# Fitting a minibinder to a helical patch on a methyltransferase

A surface of small and greasy side chains bordered by acidic ones poses a double problem: a binder must cover the nonpolar centre without stranding the polar rim. Here that surface belongs to a SAM-dependent methyltransferase from Betaproteobacteria.

Target: MPDYYDAAQRHWDDANQLFSQDRLPNADQLFGLSAECALKAIMLPLGMLMTNGKPMDRRHGHVNVLWDEFITFANGKGQARYAAALGTTNPFINWNVKDRYENTTVVDAQVVTDHRNAAELAYGCLAQAIVDGVV

Starting binder, 63 residues: SSDFDEKILKLLKELFKKVRKGKPSKDMISVLKFLLSRVKGSGGGGSINPKIMIIIKYILSKA

Here is the predicted structure of the unmutated complex.
């Protein structure tokens, strides 16, 4: 079984270290993965179904899709406060796990900064869920 | 879960509530960095408690 709590904090920490070193392509990928793990860490104890160590619903996969699916999922579980914390616009719509193969020069620093801010929201949402005892 | 982890989580929940209203104080940052070093420095065979790590790192990110 995956450990989404550990992965969320590890990816967040490493992404910020890379970001501080201006290593933007890998920082960007880890910001997306950190947010993804943070959202899954909330969804799993709320009843997200798993098969073979992965979410059963393929819409509960990578963060560019998962962000919107989390909002629907959390509202459907009576946890609307966590959905509301993420806002109404998907900040990862322009993030893709396949971007890890892209040339370094195509990375936009403002896009990475926006993804960092979004990852911080997801990370804070997870921290709040822990404090609330929901997870 | 261990009594140590439960006591640490209880303390961190109180600190989290204070940080929601503003930035952490320099004393709070020093305590959290010390606590982080003690948690990482334990030589046990198990993983570090990730819930503790998540809250500590979130509060420190607000500094």
């Amino acid at each position: 079984m995956p450990d989404y709590y550990d992965a969320a904090q590890r990816h967040w920490d490493d992404a910020n270290q890379l970001f501080s070193q201006d290593r933007l392509p890998n920082a960007d990928q880890l910001f997306g993965l950190s947010a993804e793990c943070a959202l899954k860490a909330i969804m799993l104890p709320l009843g997200m179904l798993m098969t073979n160590g992965k979410p059963m619903d393929r819409r509960h996969g990578h963060v560019n899709v998962l962000w919107d699916e989390f909002i629907t999922f959390a509202n459907g579980k009576g946890q609307a406060r966590y959905a509301a914390a993420l806002g109404t616009t998907n900040p990862f719509i322009n993030w893709n796990v396949k971007d890890r193969y892209e040339n370094t020069t195509v990375v936009d620093a403002q896009v990475v900064t926006d993804h960092r801010n979004a990852a911080e929201l997801a990370y804070g949402c997870l921290a709040q869920a822990i404090v609330d005892g929901v997870v | 879960s261990s009594d140590f982890d439960e006591k640490i989580l209880k303390l961190l929940k109180e600190l989290f509530k204070k940080v929601r209203k503003g930035k952490p104080s320099k004393d709070m940052i020093s305590v959290l960095k010390f606590l982080l070093s003690r948690v990482k420095g334990s030589g046990g065979g198990g993983s570090i408690n990730p819930k503790i790590m998540i809250i500590i790192k979130y509060i420190l990110s607000k500094a």

All structures and outcomes here come from computation, and none has been tested by experiment. Each candidate carries swaps in the binder and is compared with the incumbent, the best design so far.

## Along helix 3

The first candidate is Pro50Asn + Lys62Gln. In helix 3, the proline rests on target Tyr5 and Asp6, and the lysine forms a salt bridge with target Glu120. Predicted affinity rises, making this the incumbent. Asn50 hydrogen-bonds to target Gln9 and Gln62 to Glu120, while binder Ile54 loses a backbone hydrogen bond to target Tyr123. The new Gln9 pairing may help, though neither swap is tested alone.

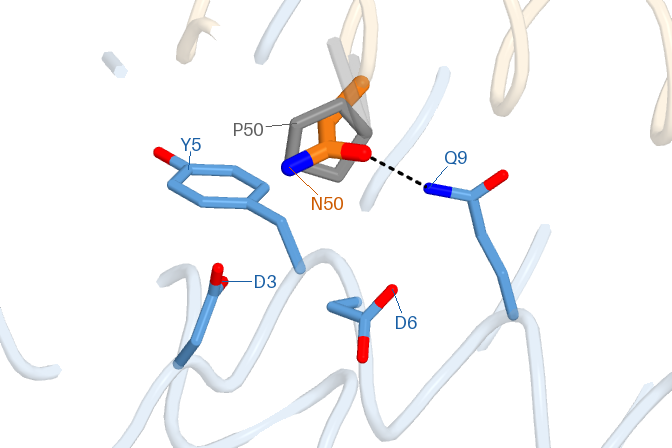
Pro50Asn near target Tyr5, Asp6 and Gln9, with the old side chain gray, the new one orange and target residues blue. Only one of the repeated predictions is pictured each time, with dashes for its possible hydrogen bonds; a bond that most other predictions lack is treated as absent in the text.

Gly46Ser + Met53Lys alters a loop glycine with no steady contact and a helix 3 methionine that grazes target Gln9. The pair is predicted to be tolerated, and the incumbent stays. Lys53 leans on Gln9 without evident benefit.

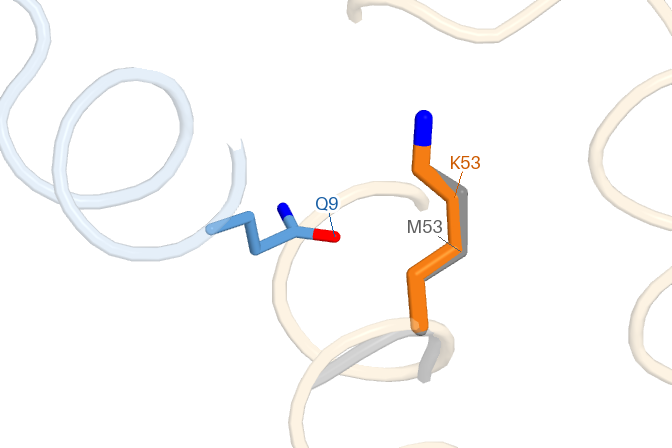
Met53Lys beside target Gln9.

Ile55Trp + Ser61Val replaces an isoleucine lying against target Ile130 and Val131, and a serine just reaching Glu120. Predicted affinity falls steeply, and no reliable bound arrangement emerges. The indole may be too bulky for this spot, although valine could share the blame.

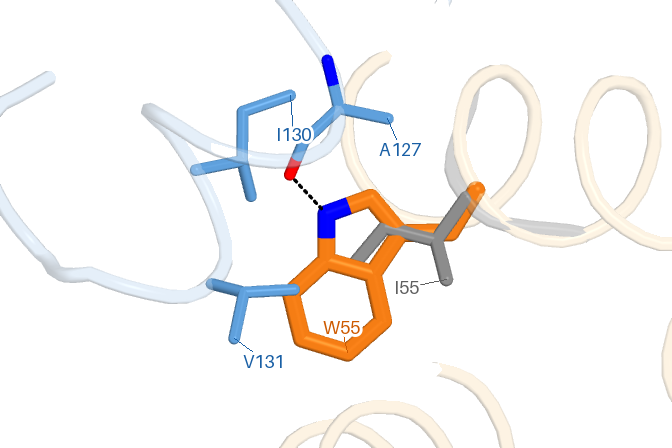
Ile55Trp with target Ala127, Ile130 and Val131.

In Lys13His + Lys57Arg, the helix 1 lysine touches target Val131, while Lys57 hydrogen-bonds to target Gln9, lies against Tyr123 and forms a salt bridge with Asp13. The combination is predicted to be damaging. Both replacements keep those contacts, but binder Ile55 leaves Val131 and Ile54 regains its backbone bond, suggesting that the helix shifts.

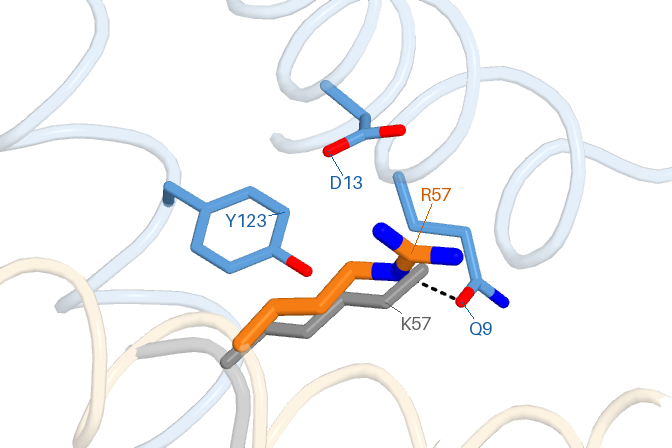
Lys57Arg among target Gln9, Asp13 and Tyr123.

## The nonpolar centre and its neighbours

Lys51Tyr + Ile54Leu changes two well-connected residues. Lys51 lies along target Tyr5 and Ile130 and hydrogen-bonds to the Val135 backbone; Ile54 nestles among target Tyr5, Gln9, Tyr123, Leu126, Ala127 and Ile130. Predicted affinity falls sharply, leaving no trustworthy model of the complex. Val135 ends the target chain as modelled, so its carboxylate may favor a positive neighbour, but leucine's shape is also suspect.

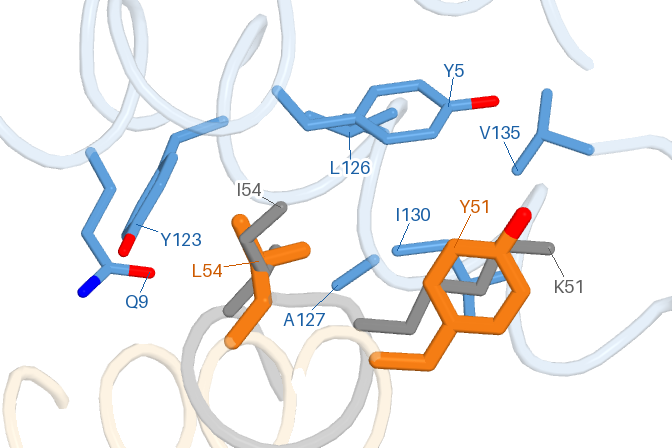
Lys51Tyr and Ile54Leu near target Tyr5, Tyr123, Ile130 and Val135.

Ile54Leu + Ile55Val reshapes that central residue and shortens its neighbour on target Ile130 and Val131. This is predicted to be severely damaging. Leu54 keeps the same partners and Val55 adds target Ala127, yet binder Asn50 loses its Tyr5 contact and a hydrogen bond to Gln9, and Lys57 leaves Tyr123. Altered branching in the centre probably unsettles the rim.

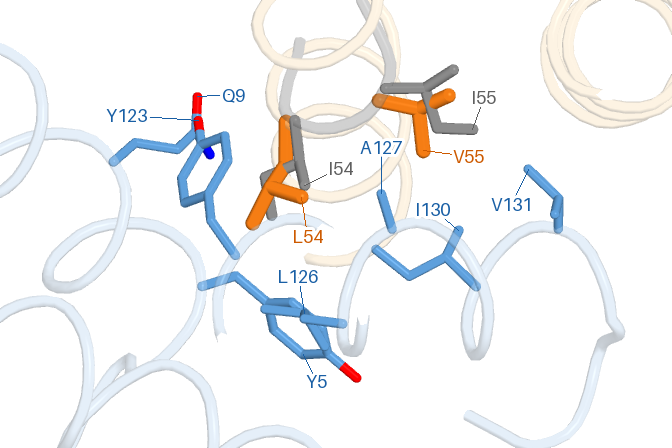
Ile54Leu and Ile55Val against target Tyr123, Ala127, Ile130 and Val131.

## Around the rim

Next comes Lys7Arg + Arg20Lys + Asn50Gln. Lys7 has no steady partner, loop residue Arg20 hydrogen-bonds to target Gln128, and Asn50 meets target Tyr5 and Gln9. Predicted affinity holds level, so the swaps are not kept. Lys20 and Gln50 still hydrogen-bond to the same partners, which likely explains the tolerance.

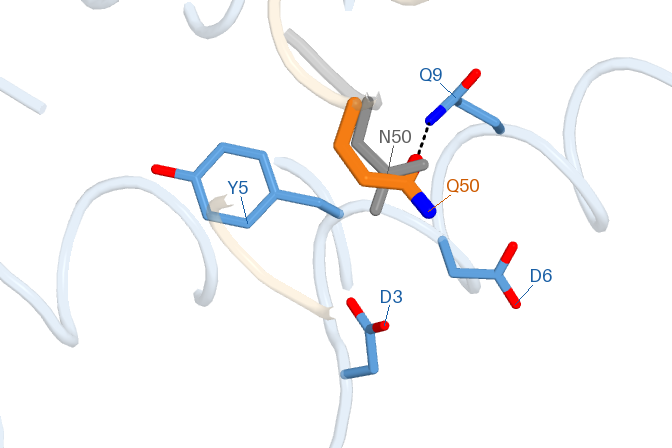
Asn50Gln near target Tyr5, Asp6 and Gln9.

Tyr58His + Ser61Ala replaces the ring covering target Tyr123, Gly124 and Ala127, along with the serine skimming Glu120. Predicted affinity falls. The partners are unchanged, but a smaller, more polar ring may cover the flat glycine and alanine patch less well; the lost serine hydroxyl could also matter.

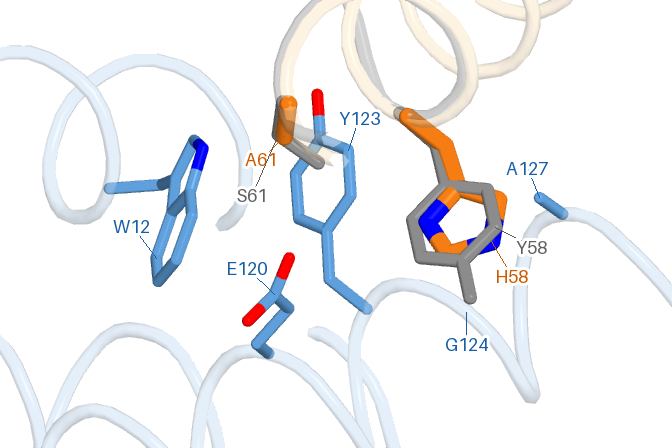
Tyr58His and Ser61Ala by target Glu120, Tyr123, Gly124 and Ala127.

In Pro24Ile + Ser47Glu + Ser61Thr, only Ser61 starts with a steady contact, a faint one to target Glu120. The trio is predicted to be advantageous and becomes the incumbent. Glu47, early in helix 3, reaches target Tyr5, Thr61 brushes target Trp12, and Ile24 stays clear. Wider coverage at both ends of the helix is a plausible cause.

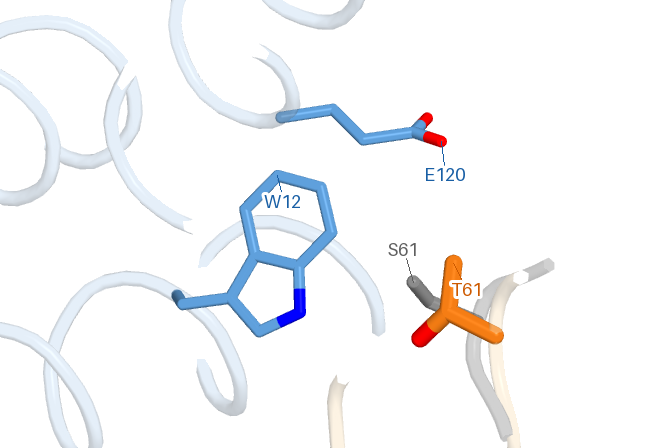
Ser61Thr near target Trp12 and Glu120.

## Helix 2 and the central face

Phe34Ser + Gly41Ala changes two helix 2 residues, neither in steady contact with the target. Predicted affinity rises, and both swaps are carried forward. The only gain is binder Lys57 settling against target Asp13, which explains little. Alanine may steady the helix better than glycine.

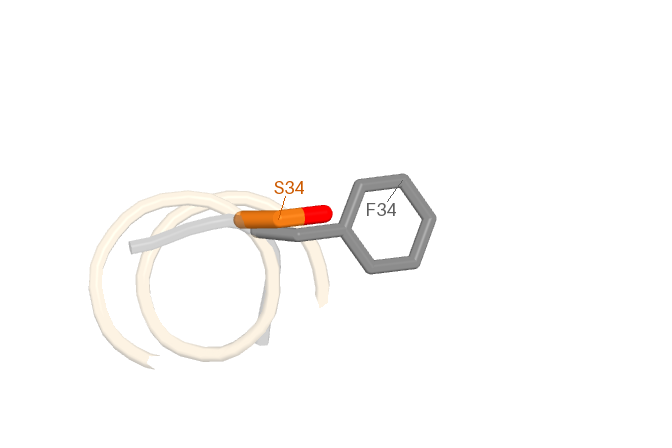
Phe34Ser, with no target residue close enough to draw.

Phe16Leu + Ile54Gln replaces the helix 1 ring on target Ala127, Gln128 and Val131, together with the central isoleucine. A large fall in predicted affinity follows, with no dependable placement of the binder. Burying an amide among nonpolar groups is probably costly, and leucine offers less surface than phenylalanine.

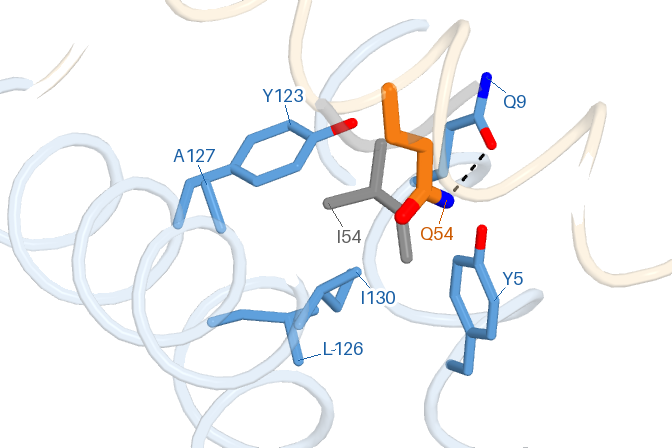
Ile54Gln among target Tyr5, Tyr123, Leu126, Ala127 and Ile130.

Lys13Ile + Lys51Asn removes the lysine on target Val131 and the one spanning target Tyr5, Ile130 and Val135. The pair is predicted to be highly damaging. Ile13 still touches Val131, but Asn51 keeps only Ile130, apparently too short to reach further. Binder Glu47, Asn50 and Ile55 also lose contacts, and a new salt bridge from binder Lys21 to target Glu120 does not compensate.

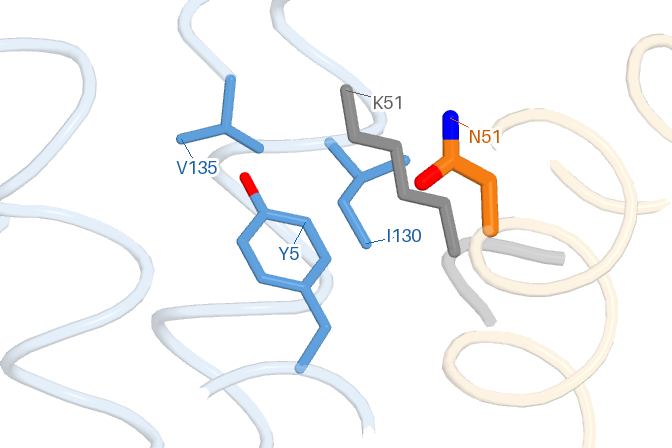
Lys51Asn near target Tyr5, Ile130 and Val135.

Ile54Tyr + Tyr58Phe enlarges the central residue and takes the hydroxyl off the ring over target Gly124. Predicted affinity falls a long way. Both keep their partners, and Tyr54 even hydrogen-bonds to the target Tyr123 backbone, but binder Glu47, Asn50 and Ile55 lose contacts. The bulkier residue may prop the helix out of place.

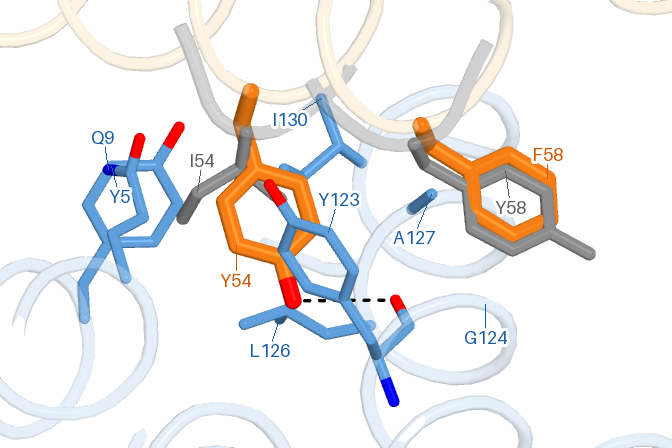
Ile54Tyr and Tyr58Phe against target Tyr5, Tyr123, Gly124 and Ala127.

## Helix 1 and the charged flanks

Of the residues changed in Asp3Pro + Leu9Phe + Lys23Asn, only Leu9 meets the target, lightly, at Ile130. The set is predicted to be tolerated but is not adopted. Phe9 remains just as peripheral, and binder Lys57 loosens against target Asp13 at no apparent cost.

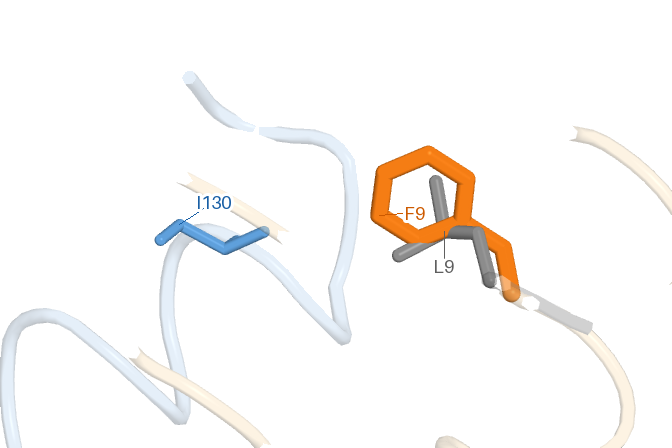
Leu9Phe near target Ile130.

Lys13Glu + Lys51Gln revisits the lysines beside target Val131 and Val135. Predicted affinity falls drastically, and the binder finds no credible position. Losing two positive charges and adding a negative one probably suits this acidic site poorly.

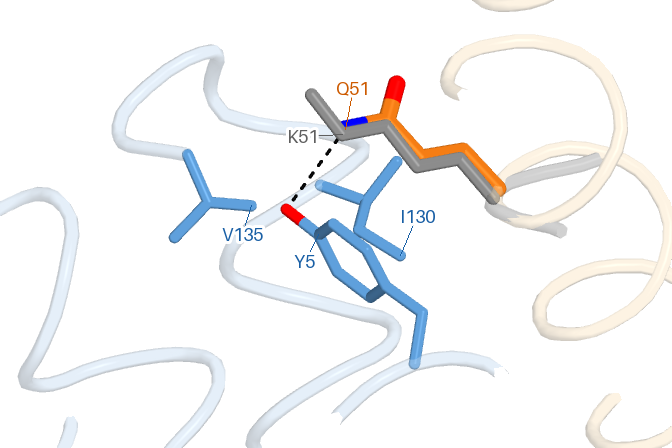
Lys51Gln with target Tyr5, Ile130 and Val135.

Phe4Met + Lys18Glu + Ile52Asn involves two helix 1 residues and one in helix 3, all without steady target contacts. Predicted affinity is essentially unchanged, and the incumbent stands. The replacements likewise stay clear, and binder Lys57 again eases away from target Asp13.

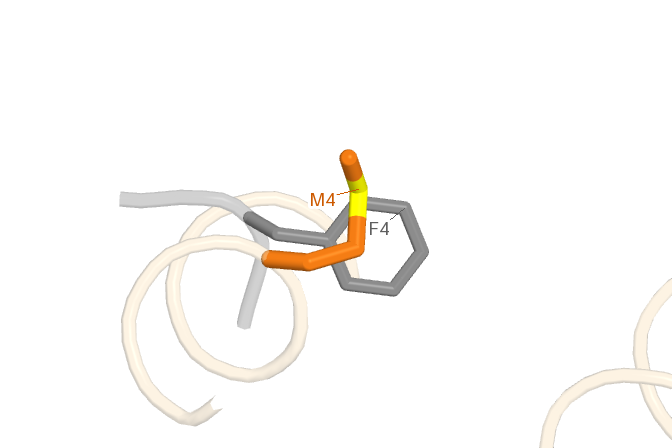
Phe4Met, with no target residue within drawing range.

Lys57Arg + Gln62Lys changes the partners of target Asp13 and Glu120. This candidate is predicted to be damaging, even though Arg57 keeps its contacts and Lys62 restores the starting salt bridge. As with the earlier arginine, binder Ile55 leaves target Val131 and Ile54 regains its backbone bond. The repetition points to arginine's larger head, without isolating it.

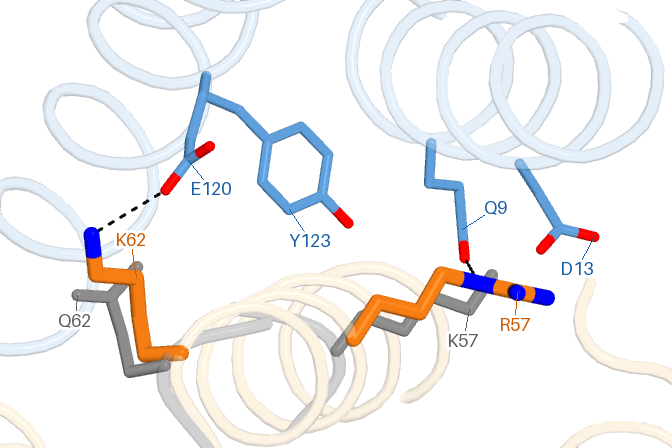
Lys57Arg and Gln62Lys near target Gln9, Asp13, Glu120 and Tyr123.

## What the site favors

The best design carries Pro24Ile + Phe34Ser + Gly41Ala + Ser47Glu + Pro50Asn + Ser61Thr + Lys62Gln. Its interface is modelled with confidence, and its predicted affinity is far above that of the start.

Final binder: SSDFDEKILKLLKELFKKVRKGKISKDMISVLKSLLSRVKASGGGGEINNKIMIIIKYILTQA

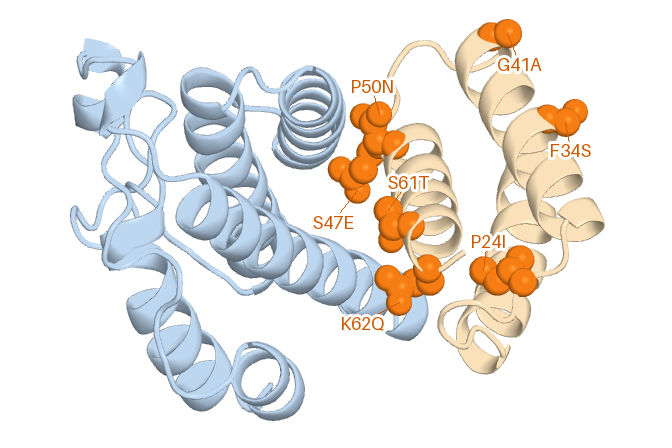
The final complex, with the target pale blue, the binder pale orange and side chains that differ from the start as orange spheres.

Because swaps come in groups, single-position preferences are inferences. The predictions favor a snug nonpolar centre on the binder: Ile54 between target Tyr5, Tyr123 and Ile130, Ile55 beside it, and the rings of Phe16 and Tyr58 flanking target Ala127. Around it they favor long, positive lysines at binder positions 13, 51 and 57, facing target Val131, Val135 and Asp13 respectively.

At the ends of helix 3, they favor an amide at binder position 50 for target Gln9, with Glu47 on target Tyr5, Thr61 on target Trp12 and Gln62 paired with target Glu120. They disfavor resizing or rebranching the central isoleucines, shrinking the rings, removing the charge at position 51 and placing arginine at 57. An added hydrogen bond or salt bridge is not expected to make up for a disturbed central fit.